The target is the YfcL protein from Colwelliaceae: MSNNSNNSNIASNLLTSVADFYQYLDGLFDLDDTDSDTLFAGGYLRGLLSLVATKFGDESQAISSALIEEVNEKITQAKTELSPQDHAIVTNFWLKVQQRFPL

The starting nanobody, numbered sequentially along its chain, was: QVQLQESGGGLVQPGGSLRLSCAASGFTSDILRESWVRQAPGEGREWVSVIFWLEDEIYYVDSVKGRFTIARDNVKNTLYLLMDSLKSDDTAVYYCAKKELLSGGRVRTYWGQGTQVTVSS

Predicted structure:
Amino acid sequence: MSNNSNNSNIASNLLTSVADFYQYLDGLFDLDDTDSDTLFAGGYLRGLLSLVATKFGDESQAISSALIEEVNEKITQAKTELSPQDHAIVTNFWLKVQQRFPL
Amino acid sequence: QVQLQESGGGLVQPGGSLRLSCAASGFTSDILRESWVRQAPGEGREWVSVIFWLEDEIYYVDSVKGRFTIARDNVKNTLYLLMDSLKSDDTAVYYCAKKELLSGGRVRTYWGQGTQVTVSS
């Protein structure tokens, strides 16, 4: 039984490595109260990240400005593939995630 | 041009108190995150306290819980760190850092110059 990630423990609230980022995203699916928009955006970002992050190293790598800019670019490009509503959902979630990066 | 300026550091005895201030100017957009980060000589950066504005959540590192309080004066556009029951281990340079929302969904973090806090008997 994992200690739930709802605790105010800041070690779990800041995301410093790609592994931390993956753990955060994967954890959304374990929470009973995660809404459908968050699950959609988390899954989208998780898939996008798995493609982008391999360019920069393994999962232990620090989250870098270069990684973040690549994700920004991919989310911008997603306008051609997502409805305006779905794109807004992904973009809003990405803003919340970016708060958690030390950068 | 964005500027962050810390003040309120100094030399204090163990058990003492200080109030750090971070005056901000030049931001043109919403601030998503406000924080105090400290660095002792030869050490890495430690995130002492953070306000995550999108979630209305406040973080404190375990070593300062119950002793430090982060607070904001919106009129003066000033972020505070109220530090009580100071210990020698709190000795460090304390930095204010703020993350601004930019156009296109991008973010940028700005850092102050730091203020020295020294706790010594």
């Amino acid at each position: 039984m994992s200690n739930n990630s709802n605790n105010s423990n800041i070690a779990s609230n800041l995301l410093t490595s790609v592994a931390d980022f993956y753990q955060y995203l994967d954890g959304l699916f374990d929470l009973d109260d995660t809404d459908s928009d968050t699950l959609f955006a988390g899954g989208y970002l998780r898939g996008l990240l798995s493609l982008v992050a391999t360019k920069f190293g393994d999962e232990s790598q620090a989250i870098s400005s270069a990684l973040i800019e690549e994700v920004n670019e991919k989310i911008t490009q997603a306008k051609t593939e997502l409805s305006p509503q779905d794109h807004a959902i992904v973009t809003n979630f990405w803003l919340k995630v970016q708060q958690r990066f030390p950068l | 041009q964005v500027q962050l300026q810390e003040s309120g550091g100094g030399l204090v005895q163990p058990g003492g108190s200080l109030r750090l201030s971070c005056a901000a100017s030049g931001f043109t957009s919403d601030i998503l995150r406000e924080s105090w980060v400290r660095q002792a000589p030869g050490e890495g950066r430690e995130w002492v306290s953070v306000i995550f504005w999108l979630e209305d959540e406040i973080y404190y590192v375990d070593s300062v819980k119950g002793r430090f309080t982060i607070a904001r004066d919106n009129v003066k556009n000033t972020l505070y760190l109220l530090m009580d029951s100071l210990k020698s281990d709190d000795t460090a340079v304390y930095y204010c850092a703020k993350k601004e929302l930019l156009s296109g969904g991008r973010v940028r973090t700005y850092w102050g110059q730091g203020t020295q806090v020294t706790v010594s008997s």

All structures and effects of edits described here were computed, not measured.

The first mutant, W53→Y, was predicted to bind less strongly than the starting design. In CDR2, W53 had made a backbone hydrogen bond to target Q99. Tyrosine offers the same backbone, so the larger ring may have supported the loop's shape, but the mutant could not be placed reliably enough to tell.

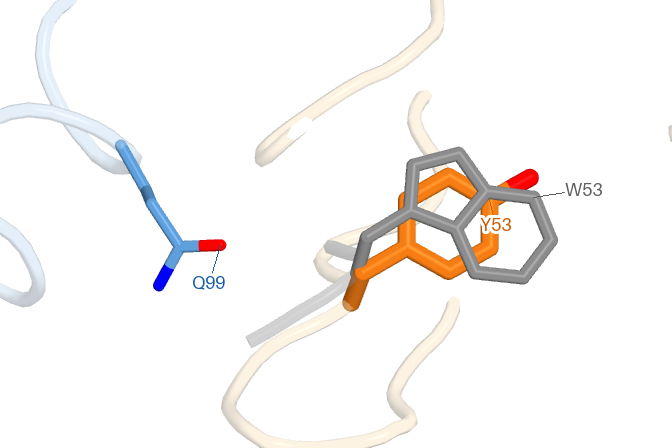
W53→Y beside target Q99, with the old side chain in gray, the new one in orange and the target in blue. Throughout, dashed lines are the polar contacts of just the one model drawn; only those that persist from model to model count as bonds in the text.

Set against the starting design, R106→G came out as the weaker binder in the prediction. This CDR3 arginine had formed a salt bridge with target E69 and rested against target N72. Glycine removes the side chain and loosens the backbone, and either could have mattered, since no dependable binding geometry emerged.

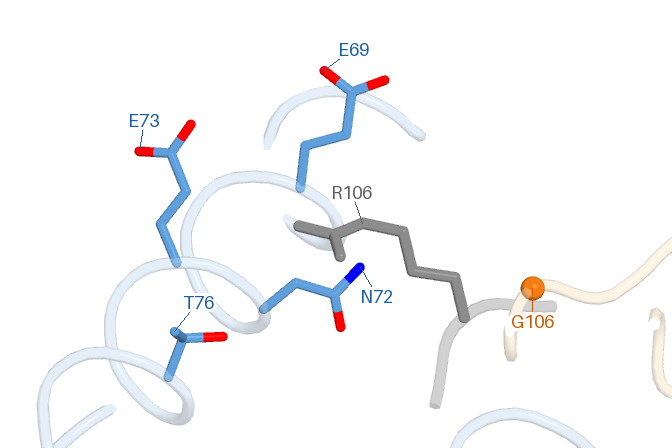
R106→G with target E69, N72, E73 and T76.

According to the model, E55→N decreased binding. E55 in CDR2 had hydrogen-bonded to target Q99 and paired with the charge of target R100. The shorter, neutral asparagine cannot form that salt bridge, a plausible cause, although the mutant's placement was uncertain.

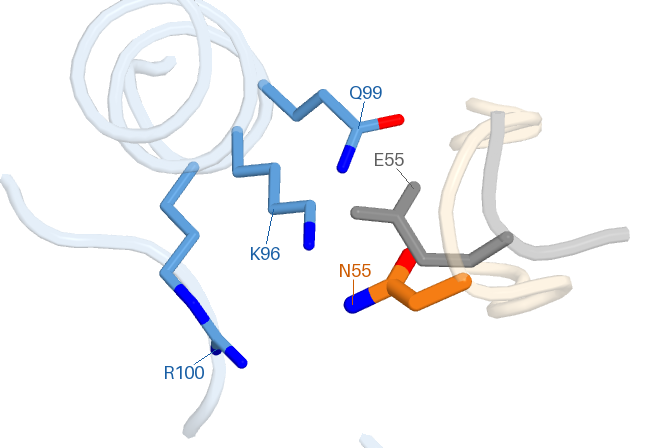
E55→N with target K96, Q99 and R100.

From the prediction, L101→M likely enhanced binding by a large margin, and this mutant became the working design. The CDR3 side chain lay against target L95 both before and after, so the contacts did not explain the gain. Unbranched, flexible methionine may simply have fitted that hydrophobic part of the helix more closely.

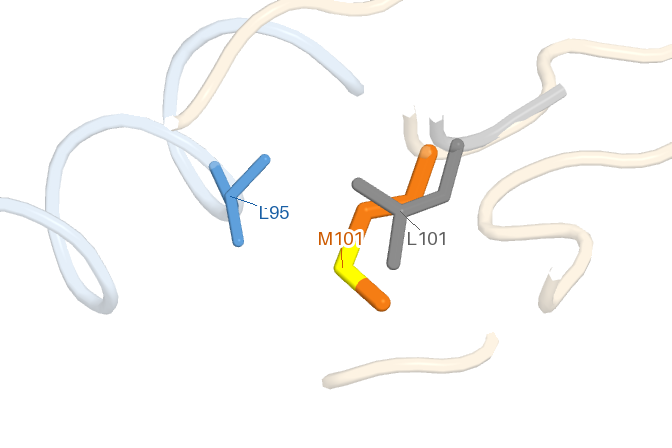
L101→M beside target L95.

The F52→Y mutant was expected to lose affinity and was not kept. F52 in CDR2 had touched target N13, L14, Q99 and R100, whereas tyrosine retained only Q99 and R100. Elsewhere, binder K99 gained a hydrogen bond to the backbone of target Q98. The added hydroxyl may have been too bulky or too polar for this space.

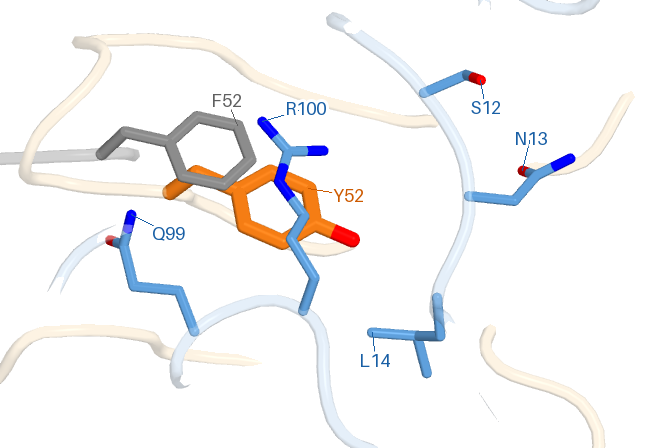
F52→Y with target N13, L14, Q99 and R100.

Edited by T109→D, the binder was predicted to bind more strongly, and the edit was carried forward. T109 in CDR3 had leaned on target L103 and hydrogen-bonded to its backbone, while aspartate only grazed it. Binder W47 now reached target L103 and binder Y59 reached target L14, but binder K99 lost its contact with target Q99 and its bond to the L103 backbone. The benefit may have come from this rearrangement, as the aspartate's own contacts did not account for it.

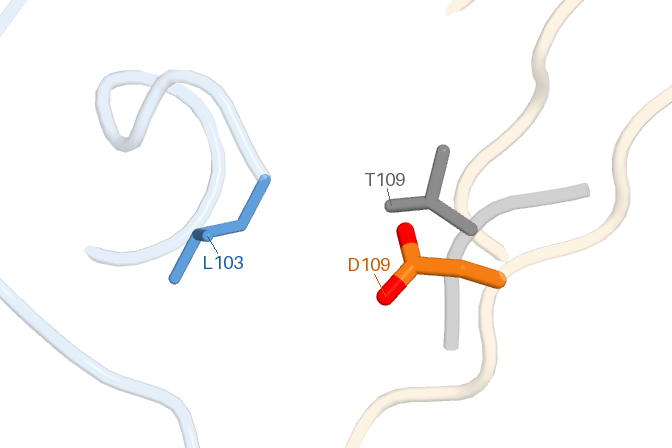
T109→D beside target L103.

Compared with the working design, the reversion M101→L bound far more weakly in the model, so methionine stayed. Leucine still met target L95, but binder L32 lost its contact with that residue, while binder K99 regained target Q99. The preference for methionine thus held with either threonine or aspartate at binder position 109.

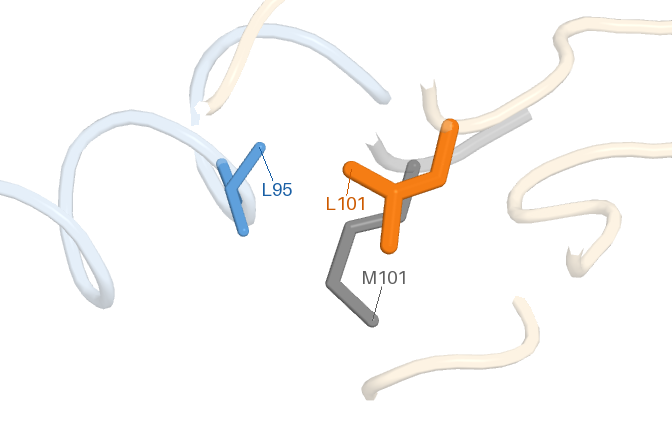
M101→L beside target L95.

The model indicated that L54→Y decreased binding. L54 in CDR2 had nestled against target L95, K96 and Q99. Tyrosine kept the backbone hydrogen bond to Q99, but its packing was confined to K96, suggesting that a long, flat ring suited this helical surface less well than a compact aliphatic group.

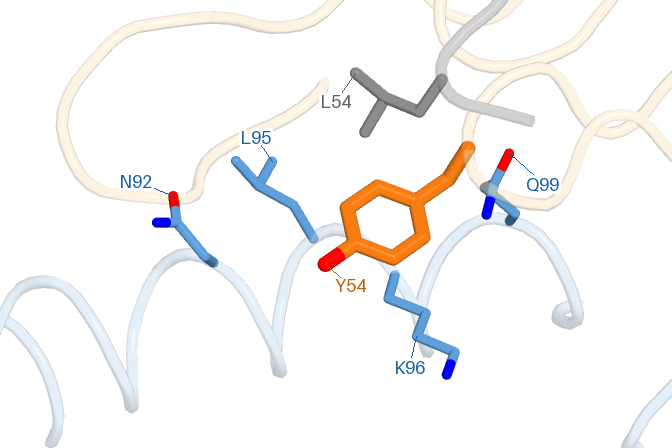
L54→Y with target N92, L95, K96 and Q99.

Together, L32→Y and Y59→I likely diminished binding greatly, judging from the prediction, and neither was kept. In CDR1, Y32 preserved the leucine's contacts with target L95 and Q99 and added a hydrogen bond to the L95 backbone. In CDR2, position 59 moved from target L14 to target I10 and N13. Binder R33, K65 and K99 also gained interactions, so the contacts gave no clear reason for the drop, and neither edit could be blamed alone.

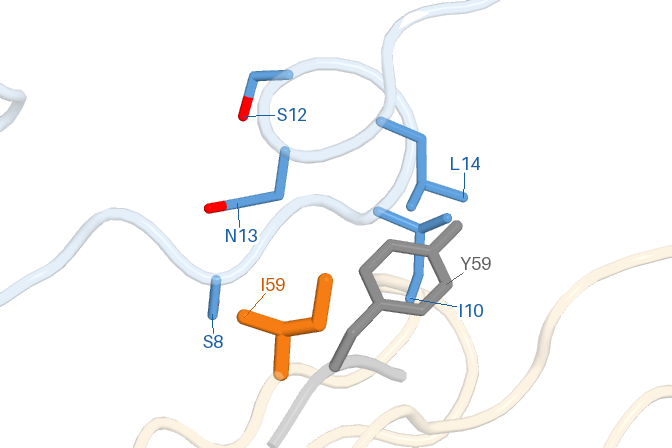
Y59→I with target S8, I10, N13 and L14.

The L54→I mutant was expected to keep about the same affinity, and the working design retained leucine. Isoleucine reproduced the contacts with target L95, K96 and Q99, including the backbone hydrogen bond to Q99. Aliphatic bulk of this size appeared to matter more than where the side chain branched.

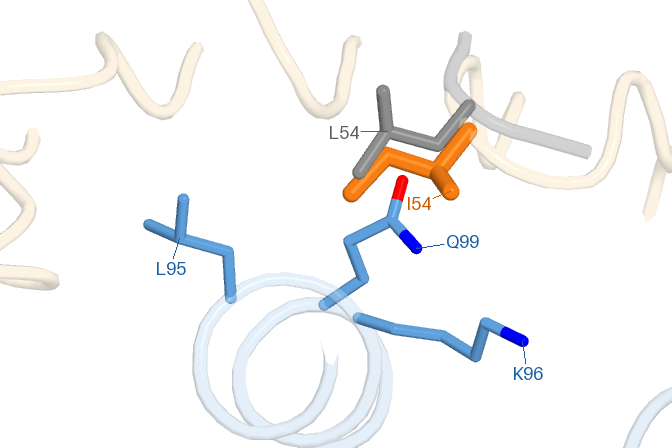
L54→I with target L95, K96 and Q99.

With E57→W, the binder was predicted to bind far less strongly. The CDR2 glutamate's salt bridge with target R100 gave way to a tryptophan contact with target S12, and binder E55 lost its hydrogen bond to target Q99. A large neutral ring was apparently a poor substitute for an acid facing arginine, and it may also have disturbed the loop.

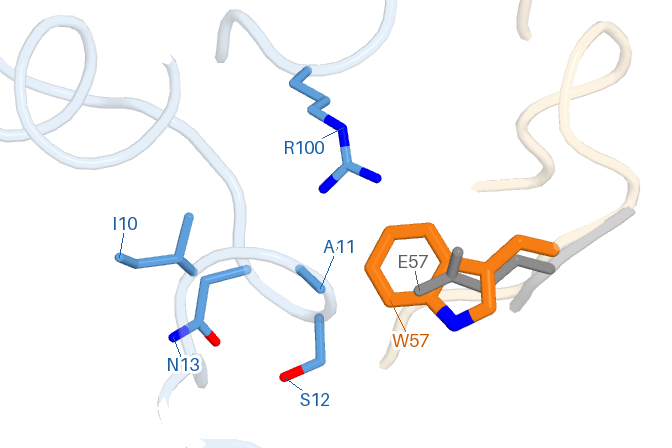
E57→W with target I10, S12, N13 and R100.

Against the working design, F52→L came out as the tighter binder in the model and was adopted. Leucine stayed on target Q99 and R100 but let go of target L14. Binder Y59 left L14 for target S8 and I10 and a hydrogen bond to target N13, while binder R33 and W47 lost packing against target Q99 and L103, respectively. Tyrosine at 52 had also given up L14, so leucine's smaller, wholly nonpolar side chain seemed a likelier explanation than that loss.

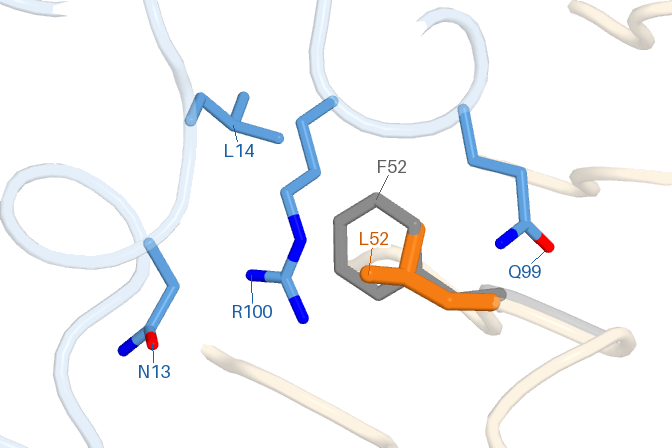
F52→L with target N13, L14, Q99 and R100.

According to the model, L54→G decreased binding sharply. Glycine made no lasting contact where leucine had covered target L95, K96 and Q99, and even the backbone hydrogen bond disappeared. Binder E55 also lost its salt bridge with target R100, and new contacts from binder Y59 and K99 did not compensate. The leucine probably both filled this surface and steadied CDR2.

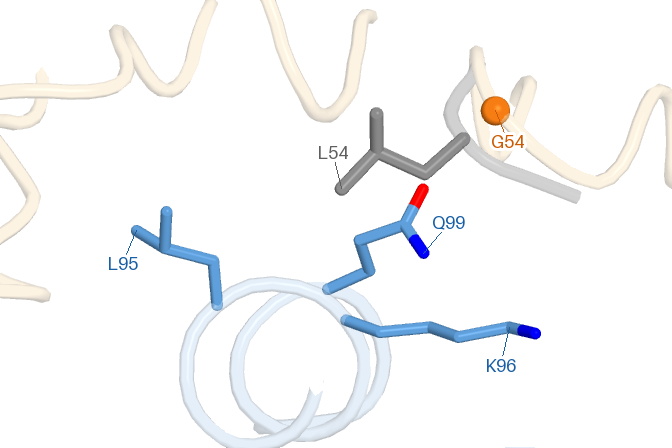
L54→G with target L95, K96 and Q99.

Going by the prediction, Y59→F likely had little effect on binding, and tyrosine stayed. Phenylalanine lost the hydrogen bond to target N13 but still lay along target S8, I10 and N13, now touching N9 as well. The hydroxyl therefore seemed dispensable as long as the ring remained.

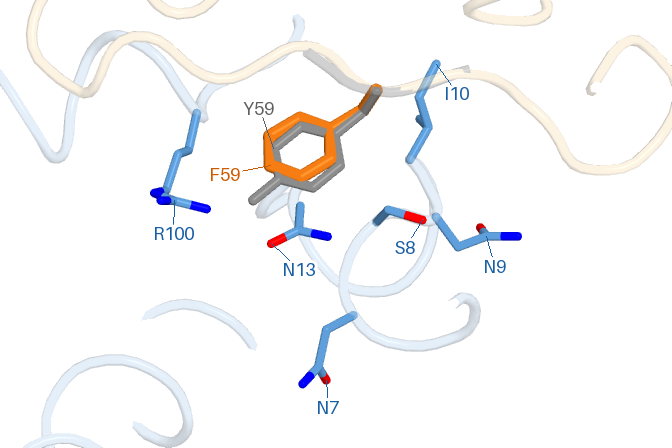
Y59→F with target S8, N9, I10 and N13.

The mutant combining R33→G and V107→T was expected to lose affinity and was set aside. Glycine in CDR1 gave up the arginine's hydrogen bonds to the backbone of target Q99 and F101. In CDR3, threonine kept the valine's contact with target Q98 and added a hydrogen bond to it. The binder shifted, gaining contacts at target L14 and L103 while losing others at target I10 and N13. Removing the arginine was a plausible cause, but the edits were not tested separately.

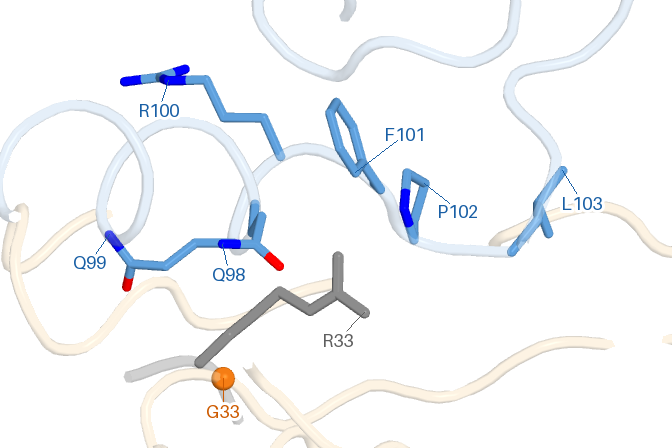
R33→G with target Q99, F101, P102 and L103.

Edited by L32→I and L52→M, the binder was predicted to bind more strongly, and both edits entered the working design. I32 kept target L95 but no longer touched target Q99, while M52 met target Q99 and R100 as leucine had. Binder R33 settled against Q99, and binder K99 recovered its hydrogen bond to the backbone of target L103. The pair may have improved the fit of nearby residues, though each edit's share remained unknown.

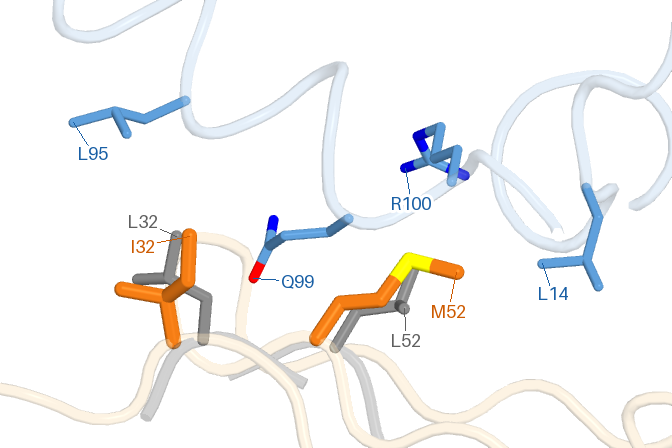
L32→I and L52→M with target L14, L95, Q99 and R100.

Next to the working design, R33→F was a far weaker binder in the prediction. Phenylalanine still touched target Q99 but could not replace the arginine's hydrogen bonds to the backbone of target Q99, F101 and L103. Bonds from binder E55, K99 and G105 to target Q99, L103 and W94, respectively, also vanished. This stretch of target backbone appeared to need hydrogen-bond donors, which bulk alone could not supply.

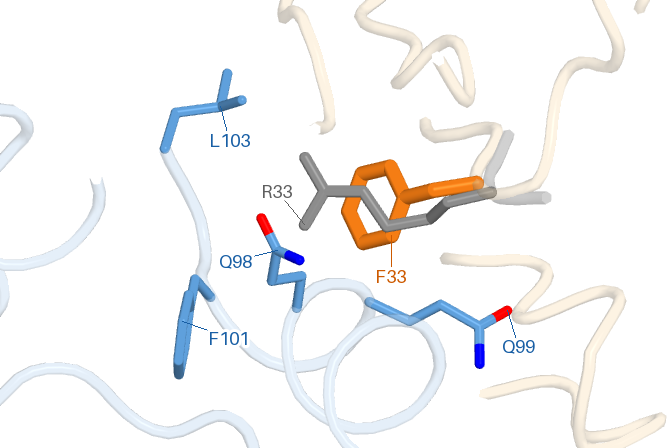
R33→F with target Q98, Q99, F101 and L103.

In the model, G105→D together with D109→Y decreased binding greatly. G105 in CDR3 had made backbone hydrogen bonds to target W94 and Q98, whereas aspartate touched target T91 instead. Position 109 traded a glancing contact with target L103 for one with target S65, and binder K99 switched its hydrogen bond from the backbone of target L103 to that of Q98. Glycine may have let the loop approach the helix closely, but the tyrosine could also have contributed to the loss.

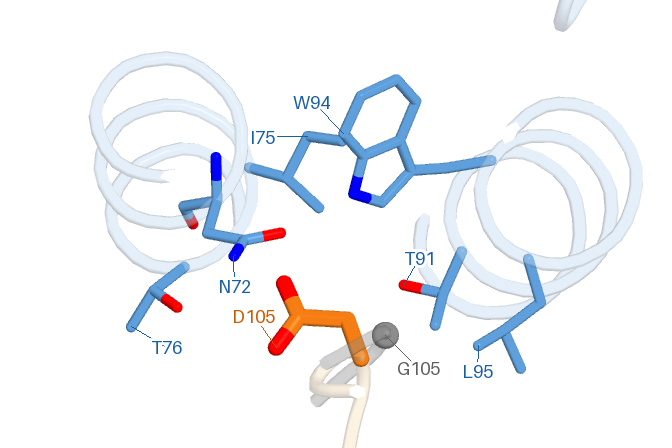
G105→D with target T91, W94 and L95.

From what the model showed, R106→Y likely left binding about the same, and arginine was retained. Tyrosine kept the contact with target N72 without the salt bridge to target E69, while binder K99 and G105 lost hydrogen bonds to target L103 and W94, respectively. Since glycine had fared worse here, a substantial side chain against N72 seemed more important than a positive charge.

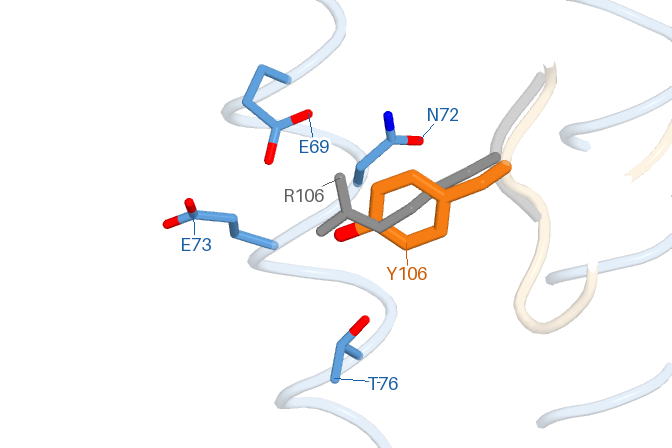
R106→Y with target E69, N72, E73 and T76.

The best design carried L32→I, F52→M, L101→M and T109→D. Its interface was modelled with confidence, and it was predicted to bind far better than the start.

Its sequence was: QVQLQESGGGLVQPGGSLRLSCAASGFTSDIIRESWVRQAPGEGREWVSVIMWLEDEIYYVDSVKGRFTIARDNVKNTLYLLMDSLKSDDTAVYYCAKKEMLSGGRVRDYWGQGTQVTVSS

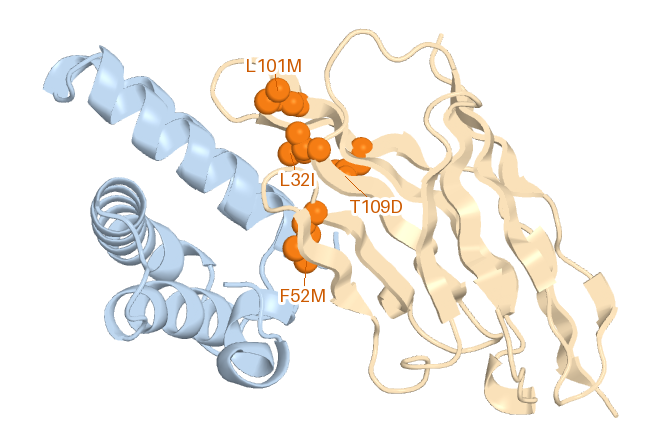
The final complex, with the target in pale blue, the binder in pale orange and the side chains that differ from the start as orange spheres.

Overall, the predictions favored a binder that gripped the target helix from W94 to R100 and the tail running to L103. Around target L95 they preferred aliphatic side chains: methionine at binder position 101, which gave the largest gain, and leucine or isoleucine at 54. Against target Q99 and R100, leucine at binder position 52 outranked the aromatic residues, and methionine there did better still when paired with isoleucine at 32.

The favored polar arrangement had binder R33 donating hydrogen bonds to the target's C-terminal backbone, and binder E55 and E57 facing target R100. Elsewhere on the binder, the predictions supported keeping W53, using aspartate at 109 and, less certainly, retaining G105. There was latitude for tyrosine or phenylalanine at 59 and for arginine or tyrosine at 106.

The predictions argued against giving up the binder's arginine at 33 or either acid at 55 and 57, against tyrosine at 52, 53 or 54, and against glycine at 54 or 106. Added contacts alone were a poor guide, since several mutants gained hydrogen bonds and still lost predicted affinity.